# Mutations in a minibinder against an FCP1 homology domain-containing protein

The target was the FCP1 homology domain-containing protein from *Lactovum miscens*.

Target sequence: MLYILLDIDGTILPTHISDKSHPSTKISLDISETNLPLSLYEDITNELVKISHSNHVKIIMCSSWGETSIQIAQYLGIKSDEYLVFFNDNPKQWYKWQSIVNFCETHPKDKIILCDDLASYEVTRHKPHNLIKIFQPNPQDGLTMKDLHKIWKFVNKQK

Starting binder: QLDRETVRKIGDSLARELYKVYGEKSSDGPQVFSPEDLKNDPILSALEAEMKRRFKREIKRLQQ

Predicted structure:
């Protein structure tokens, strides 16, 4: 199984639209009785949707949105029905890291990809061997088509 | 006015604080949940509800 641990802010949803080479759109997301204007790249989102419906691929939401990340994924058409809860007993460590490592260690026969704009080399340098690739997008842009083409290479190897 | 970076910082701060409390109380339990699993975990259910409540409060304050 290929798992994709997928962040939302700065990864799926850029912090502002800066890449004029991609079609973008604004949406209004009503979550927890809060109306949030969001901007996204349509071509990137559509490719993530296709990846999420691939055989032998499972997307786990890996986001500070928590349970709400499932509602966001559903709204965008991204197939994911599970999310990762974070614990952190080290205030100097990236708050997601312990739970990401534990997920990898409890899935030793599976391959894991992490997509998160905060997943720098400095905070992830001692990663488990089955965390085979980390995509750290620029949060202003989010994931790029080049990132998605590389993800497709991993997806196609699972056939 | 909702600045996307500010909204993100609120969410990250709340998640960092509240999920730490969950980890301290449930360190031996599963870390991956569906919405259905959440219904059967009263600690996580309360923390998700509190996170949503605090997020809603902070966003409304910024919209004033």

All structures and outcomes here were computed, and none rests on a binding measurement.

## 1. Met51Tyr/Lys56Leu

Met51Tyr/Lys56Leu decreased predicted affinity relative to the starting binder, the first baseline. In helix 3, Tyr51 gained a hydrogen bond to the backbone of target Ser64, but Leu56 lost the salt bridge to target Glu33. The binder also shifted, obscuring the cause.

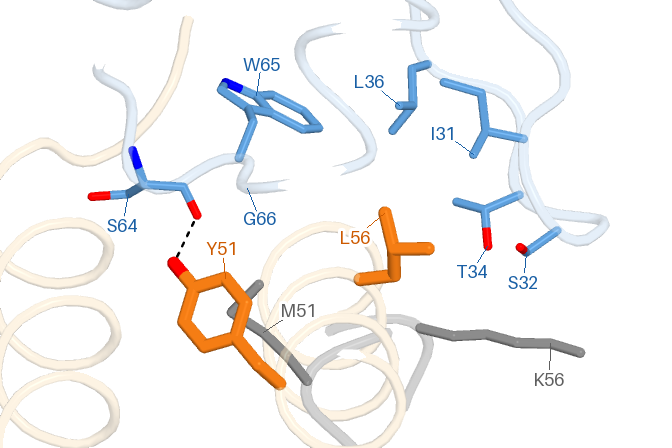
Met51Tyr/Lys56Leu near target Ser64 and Trp65, with old side chains gray, new ones orange and target residues blue. The close-ups each come from a single predicted structure, whose polar contacts are dashed; the text counts only contacts that most of the models share.

## 2. Gly11Arg/Ser34Pro

Gly11Arg/Ser34Pro was expected to reduce affinity. In helix 1, Arg11 packed against target Ser64 and Trp65, while loop residue Pro34, like serine, only grazed target Asp81 and Glu82. These contacts did not explain the decrease.

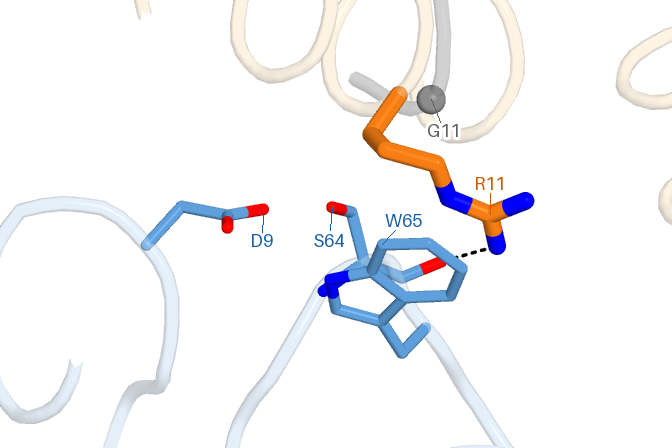
Gly11Arg beside target Asp9, Ser64 and Trp65.

## 3. Lys56Leu/Ile59Ser

Lys56Leu/Ile59Ser left predicted affinity about unchanged, so the baseline stayed. The binder shifted, with Leu56 trading the salt bridge for packing against target Ile31, Thr34 and Trp65, possibly an even exchange. Residue 59 moved from target Thr34 to Leu36.

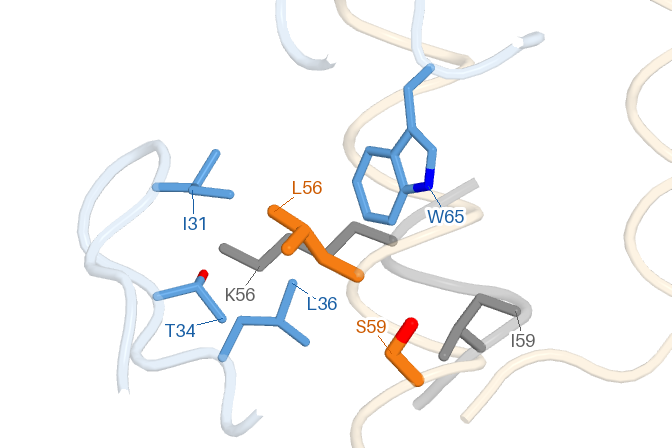
Lys56Leu/Ile59Ser near target Thr34, Leu36 and Trp65, with the old binder overlaid on the new pose.

## 4. Gly11Arg/Lys56Arg

Predicted affinity increased with Gly11Arg/Lys56Arg, which became the baseline. Unlike glycine, Arg11 reached the backbone of target Ser64 and Trp65 with hydrogen bonds. Arg56 exchanged the salt bridge for a hydrogen bond to the backbone of target Ser32. Since design 2 also contained Arg11, the accompanying mutation evidently mattered.

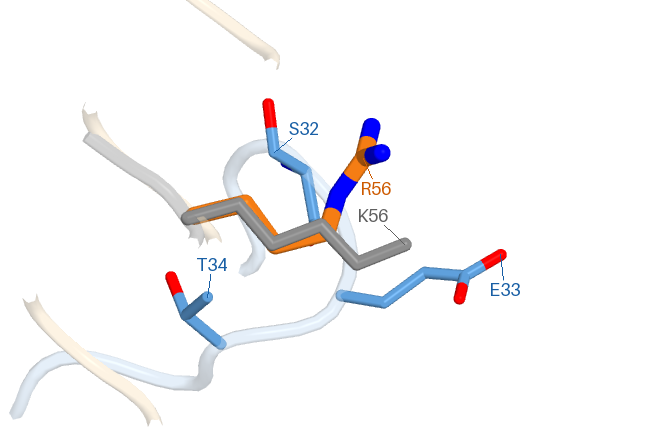
Lys56Arg beside target Ser32, Glu33 and Thr34.

## 5. Glu24Ile/Glu48Ala

Glu24Ile/Glu48Ala was predicted to be harmful. Residue 24 remained peripheral, but truncating Glu48 in helix 3 removed hydrogen bonds to target Tyr83 and the Glu67 backbone. Those bonds may have outweighed the repulsion between the two glutamates.

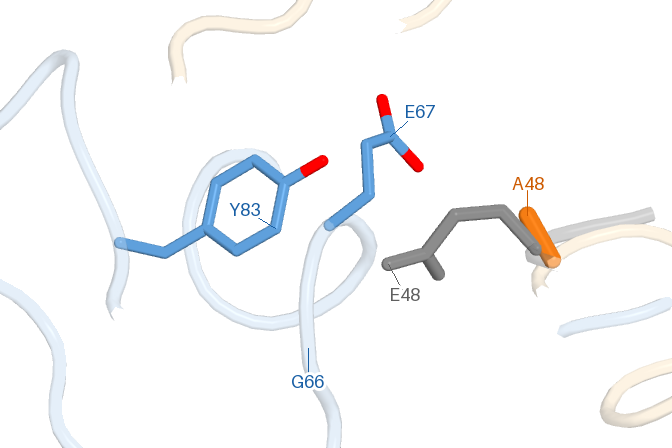
Glu48Ala near target Glu67 and Tyr83.

## 6. Val7Phe/Leu44Phe

Val7Phe/Leu44Phe decreased predicted affinity sharply. Phe7 reached target Leu36 and Pro37, and Phe44 retained leucine's contact with target Val85. However, binder Arg8, Asp12 and Tyr19 lost contacts, suggesting that the added bulk disturbed helix 1.

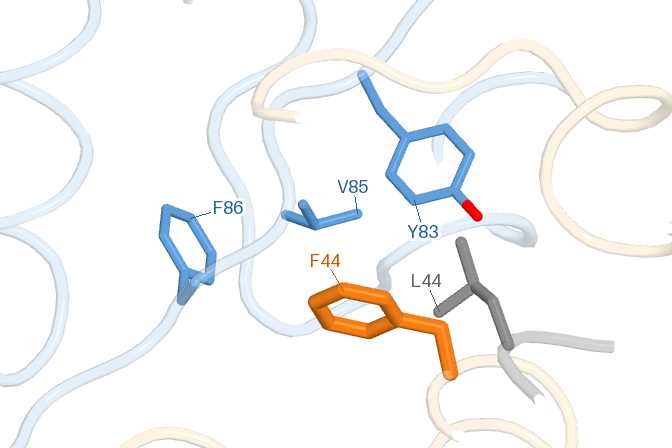
Leu44Phe beside target Tyr83, Val85 and Phe86.

## 7. Gln31Leu/Arg56Tyr

Gln31Leu/Arg56Tyr was predicted to be harmless but was not retained. Loop residue Leu31 lost a hydrogen bond to target Ser99 and gained target Phe87 as a partner. Tyr56 likewise exchanged hydrogen bonding for packing, against target Ile31 and Thr34.

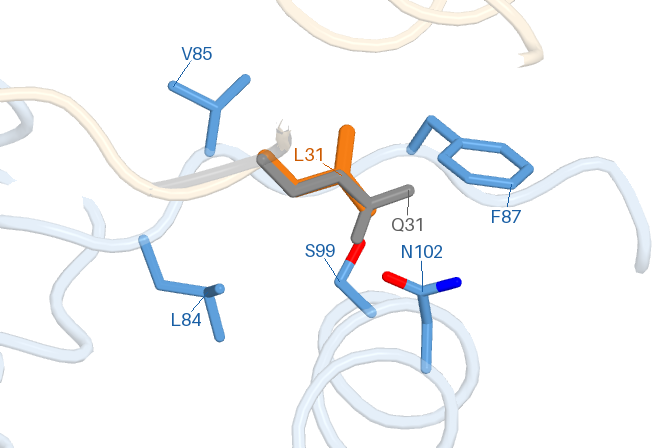
Gln31Leu among target Phe87, Ser99 and Asn102.

## 8. Arg11Trp/Phe33Tyr

Predicted affinity decreased with Arg11Trp/Phe33Tyr. Loop residue Tyr33 reproduced phenylalanine's contacts, but Trp11 lost the hydrogen bond to the backbone of target Trp65, and binder Asp12 parted from target Tyr95. The rigid indole may have fitted less well than flexible arginine.

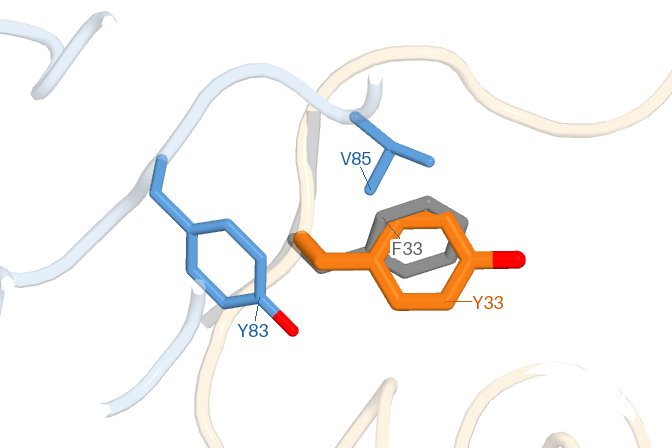
Phe33Tyr beside target Tyr83 and Val85.

## 9. Arg8Leu/Asp12Asn

Arg8Leu/Asp12Asn, in helix 1, was expected to reduce affinity greatly. Leu8 lost arginine's salt bridge to target Asp117 and hydrogen bond to the target Asp9 backbone. Asn12 still bonded to target Ser64 but no longer to Tyr95. Leucine probably suited this acidic patch poorly, although neither mutation was tested alone.

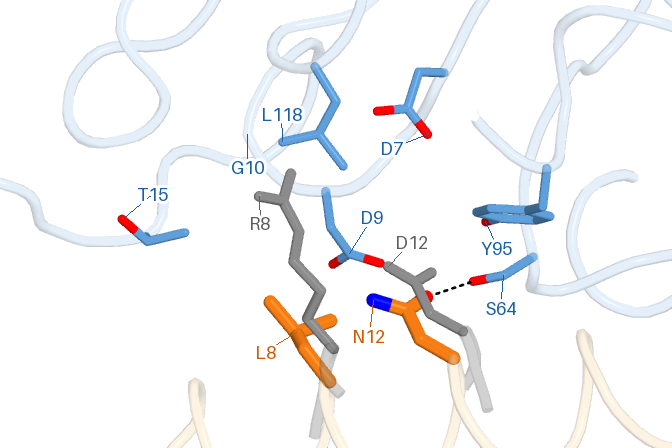
Arg8Leu/Asp12Asn near target Asp9, Ser64 and Tyr95.

## 10. Ala15Leu/Lys20Phe

Ala15Leu/Lys20Phe was predicted to be very harmful. Leu15 added packing against target Phe86 and Tyr95, and Phe20 against target Asn88 and Asp89. Binder Tyr19, Gln31 and Glu48 lost contacts, so enlarging this side of helix 1 may have compromised the fit elsewhere.

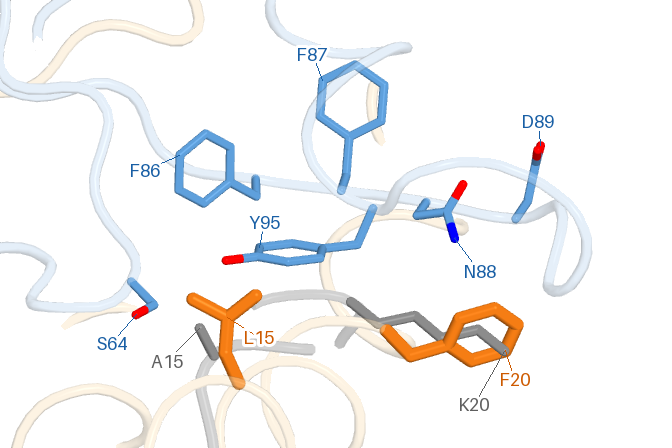
Ala15Leu/Lys20Phe near target Phe86, Asn88 and Tyr95.

## 11. Gln31Ile/Leu38Thr

Gln31Ile/Leu38Thr was expected to enhance affinity and became the baseline. Ile31 gave up the hydrogen bond to target Ser99, kept its backbone bond to target Val85, and added nonpolar contacts with target Leu84, Phe87 and Phe103. In helix 2, Thr38 replaced binder Glu48 in hydrogen bonding to target Tyr83. Either mutation could have supplied the gain.

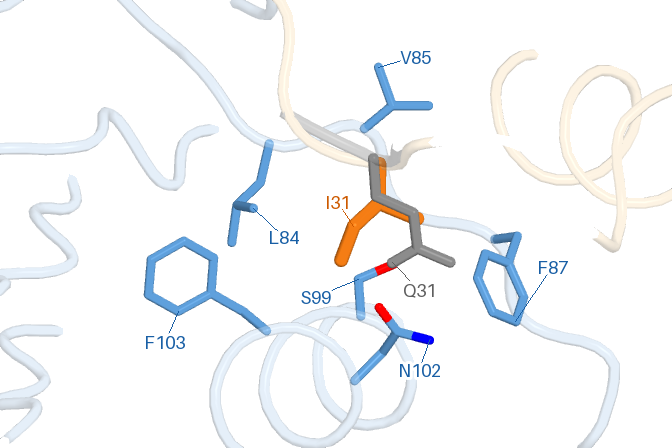
Gln31Ile among target Leu84, Phe87 and Phe103.

## 12. Arg16Gln/Leu44Met

Predicted affinity held roughly steady with Arg16Gln/Leu44Met, which was not kept. Gln16 packed against target Tyr95 as arginine had, suggesting that the charge was dispensable. Met44 retained contact with target Val85 and also reached Tyr83.

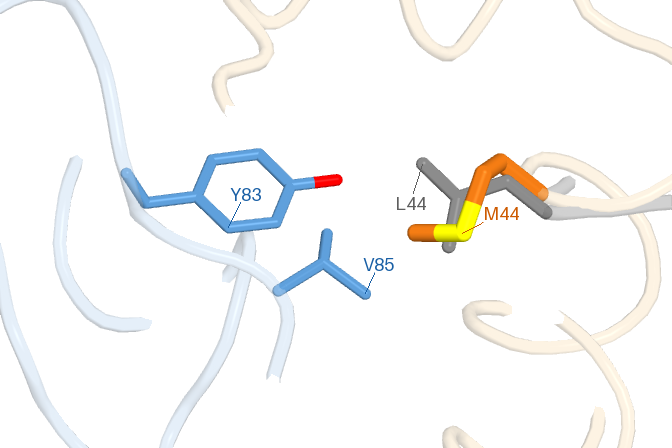
Leu44Met beside target Tyr83 and Val85.

## 13. Arg4Glu/Thr38Asn

Arg4Glu/Thr38Asn produced a large decrease in predicted affinity. Asn38 preserved threonine's contacts, whereas Glu4 in helix 1 lost the salt bridge to target Asp9. Charge reversal was the likelier cause, despite a new hydrogen bond to the target Ser39 backbone.

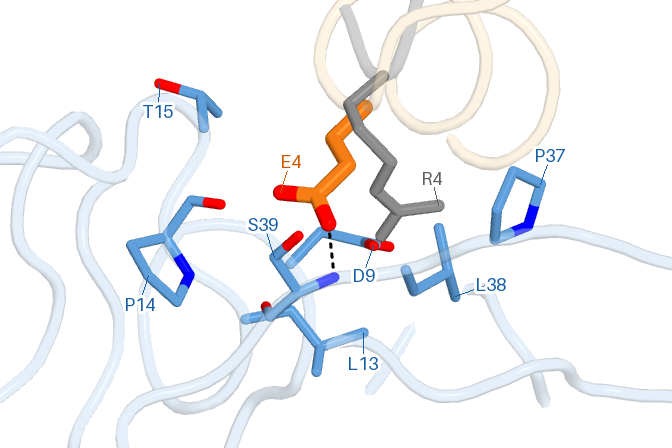
Arg4Glu near target Asp9, Leu38 and Ser39.

## 14. Asp12Leu/Ile31Leu

Asp12Leu/Ile31Leu was expected to reduce affinity. Leu12 packed against the target but could not replace aspartate's hydrogen bonds to its Ser64 and Tyr95. Leu31, branched differently from isoleucine, lost contact with target Leu84, Ser99 and Phe103. Both losses plausibly contributed.

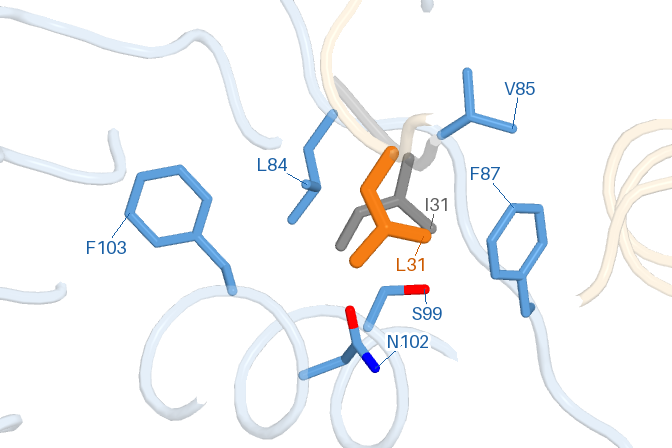
Ile31Leu among target Leu84, Ser99 and Phe103.

## 15. Arg11Met/Leu44Met

Arg11Met/Leu44Met was predicted to be harmless, and the baseline stood. Met11 packed against target Ser64 and Trp65 without arginine's hydrogen bonds, suggesting that a long, flexible chain could suffice. Met44 again reached target Tyr83.

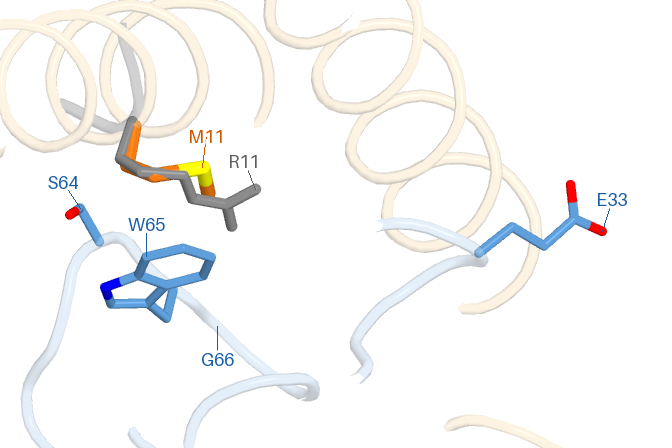
Arg11Met beside target Ser64 and Trp65.

## 16. Pro35Val/Lys60Arg

Pro35Val/Lys60Arg made little difference to predicted affinity and was not adopted. Val35 in helix 2 rested against target Ile70 as proline had. Arg60 only brushed target Glu33, where lysine had made no lasting contact.

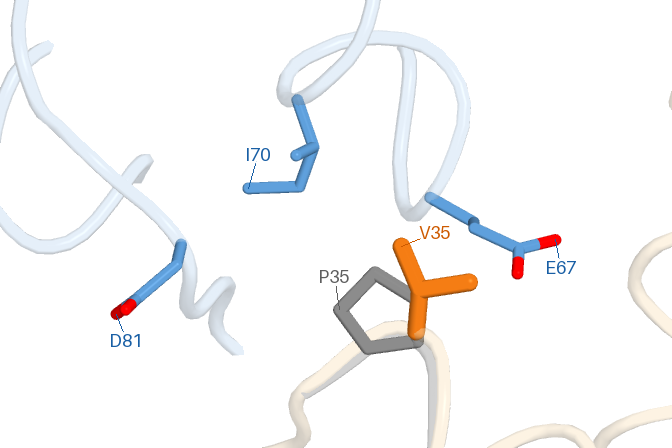
Pro35Val near target Glu67, Ile70 and Asp81.

## 17. Val32Ile/Phe33Leu

With Val32Ile/Phe33Leu, predicted affinity decreased steeply. Both loop residues kept their partners, and Ile32 added target Ile60, but binder Ile31 parted from target Ser99 and binder Leu44 from target Val85. Loop shape may have mattered, though the contacts hardly explained so large an effect.

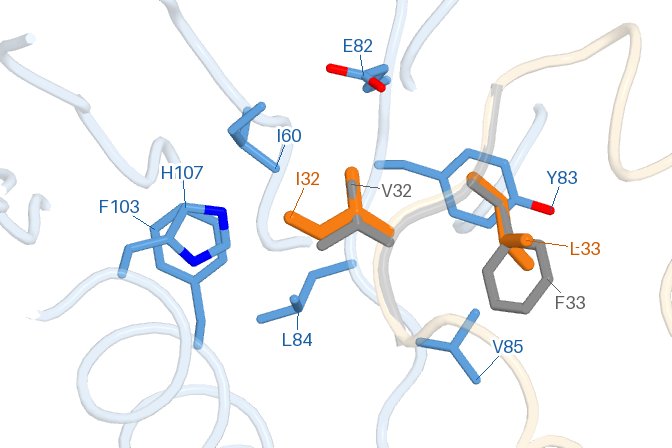
Val32Ile/Phe33Leu near target Ile60, Tyr83 and Val85.

## 18. Val7Ile/Asp37Glu

Val7Ile/Asp37Glu was predicted to be neutral and was not retained. Ile7 reached target Trp65, which valine had not steadily touched. Glu37, like aspartate, left a negative charge beside target Glu82.

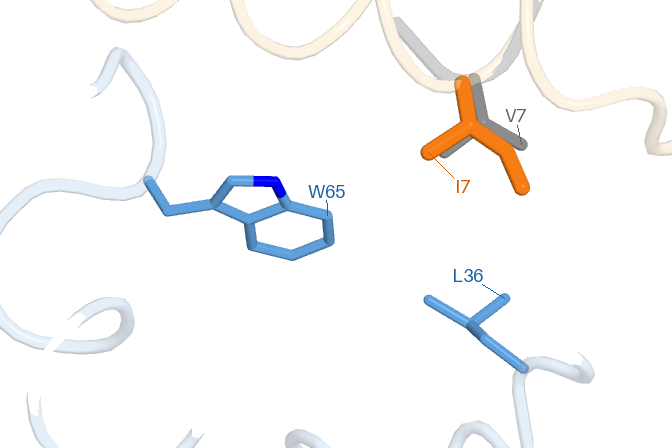
Val7Ile beside target Leu36 and Trp65.

## Final design and target preferences

The best binder was design 11, carrying Gly11Arg/Gln31Ile/Leu38Thr/Lys56Arg, with predicted affinity far above that of the starting binder.

Final sequence: QLDRETVRKIRDSLARELYKVYGEKSSDGPIVFSPEDTKNDPILSALEAEMKRRFRREIKRLQQ

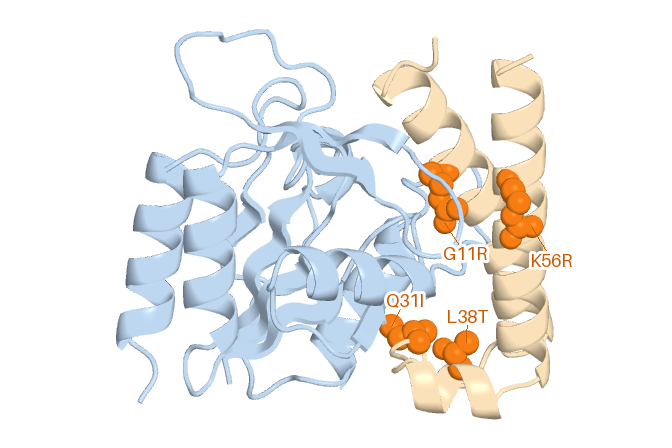
The final complex, with the target pale blue, the binder pale orange and mutated side chains as orange spheres.

Mutations came in pairs, so preferences at single positions remained inferences. In helix 1, the predictions favored Arg4 and Arg8 facing target Asp9 and Asp117, Asp12 bonding to target Ser64 and Tyr95, and a long, flexible residue 11. In the loop, they favored hydrophobic Ile31, Val32 and Phe33, with backbone bonds to target Tyr83 and Val85. Polar Thr38 and Glu48 suited the surface around target Glu67 and Tyr83.

Binder positions 16, 35, 56 and 60 appeared more tolerant. The predictions argued against removing the charges at 4, 8 and 12, reshaping loop residues 31–33, truncating Glu48, or adding bulk through Phe7 with Phe44 or Leu15 with Phe20, even where it created new contacts.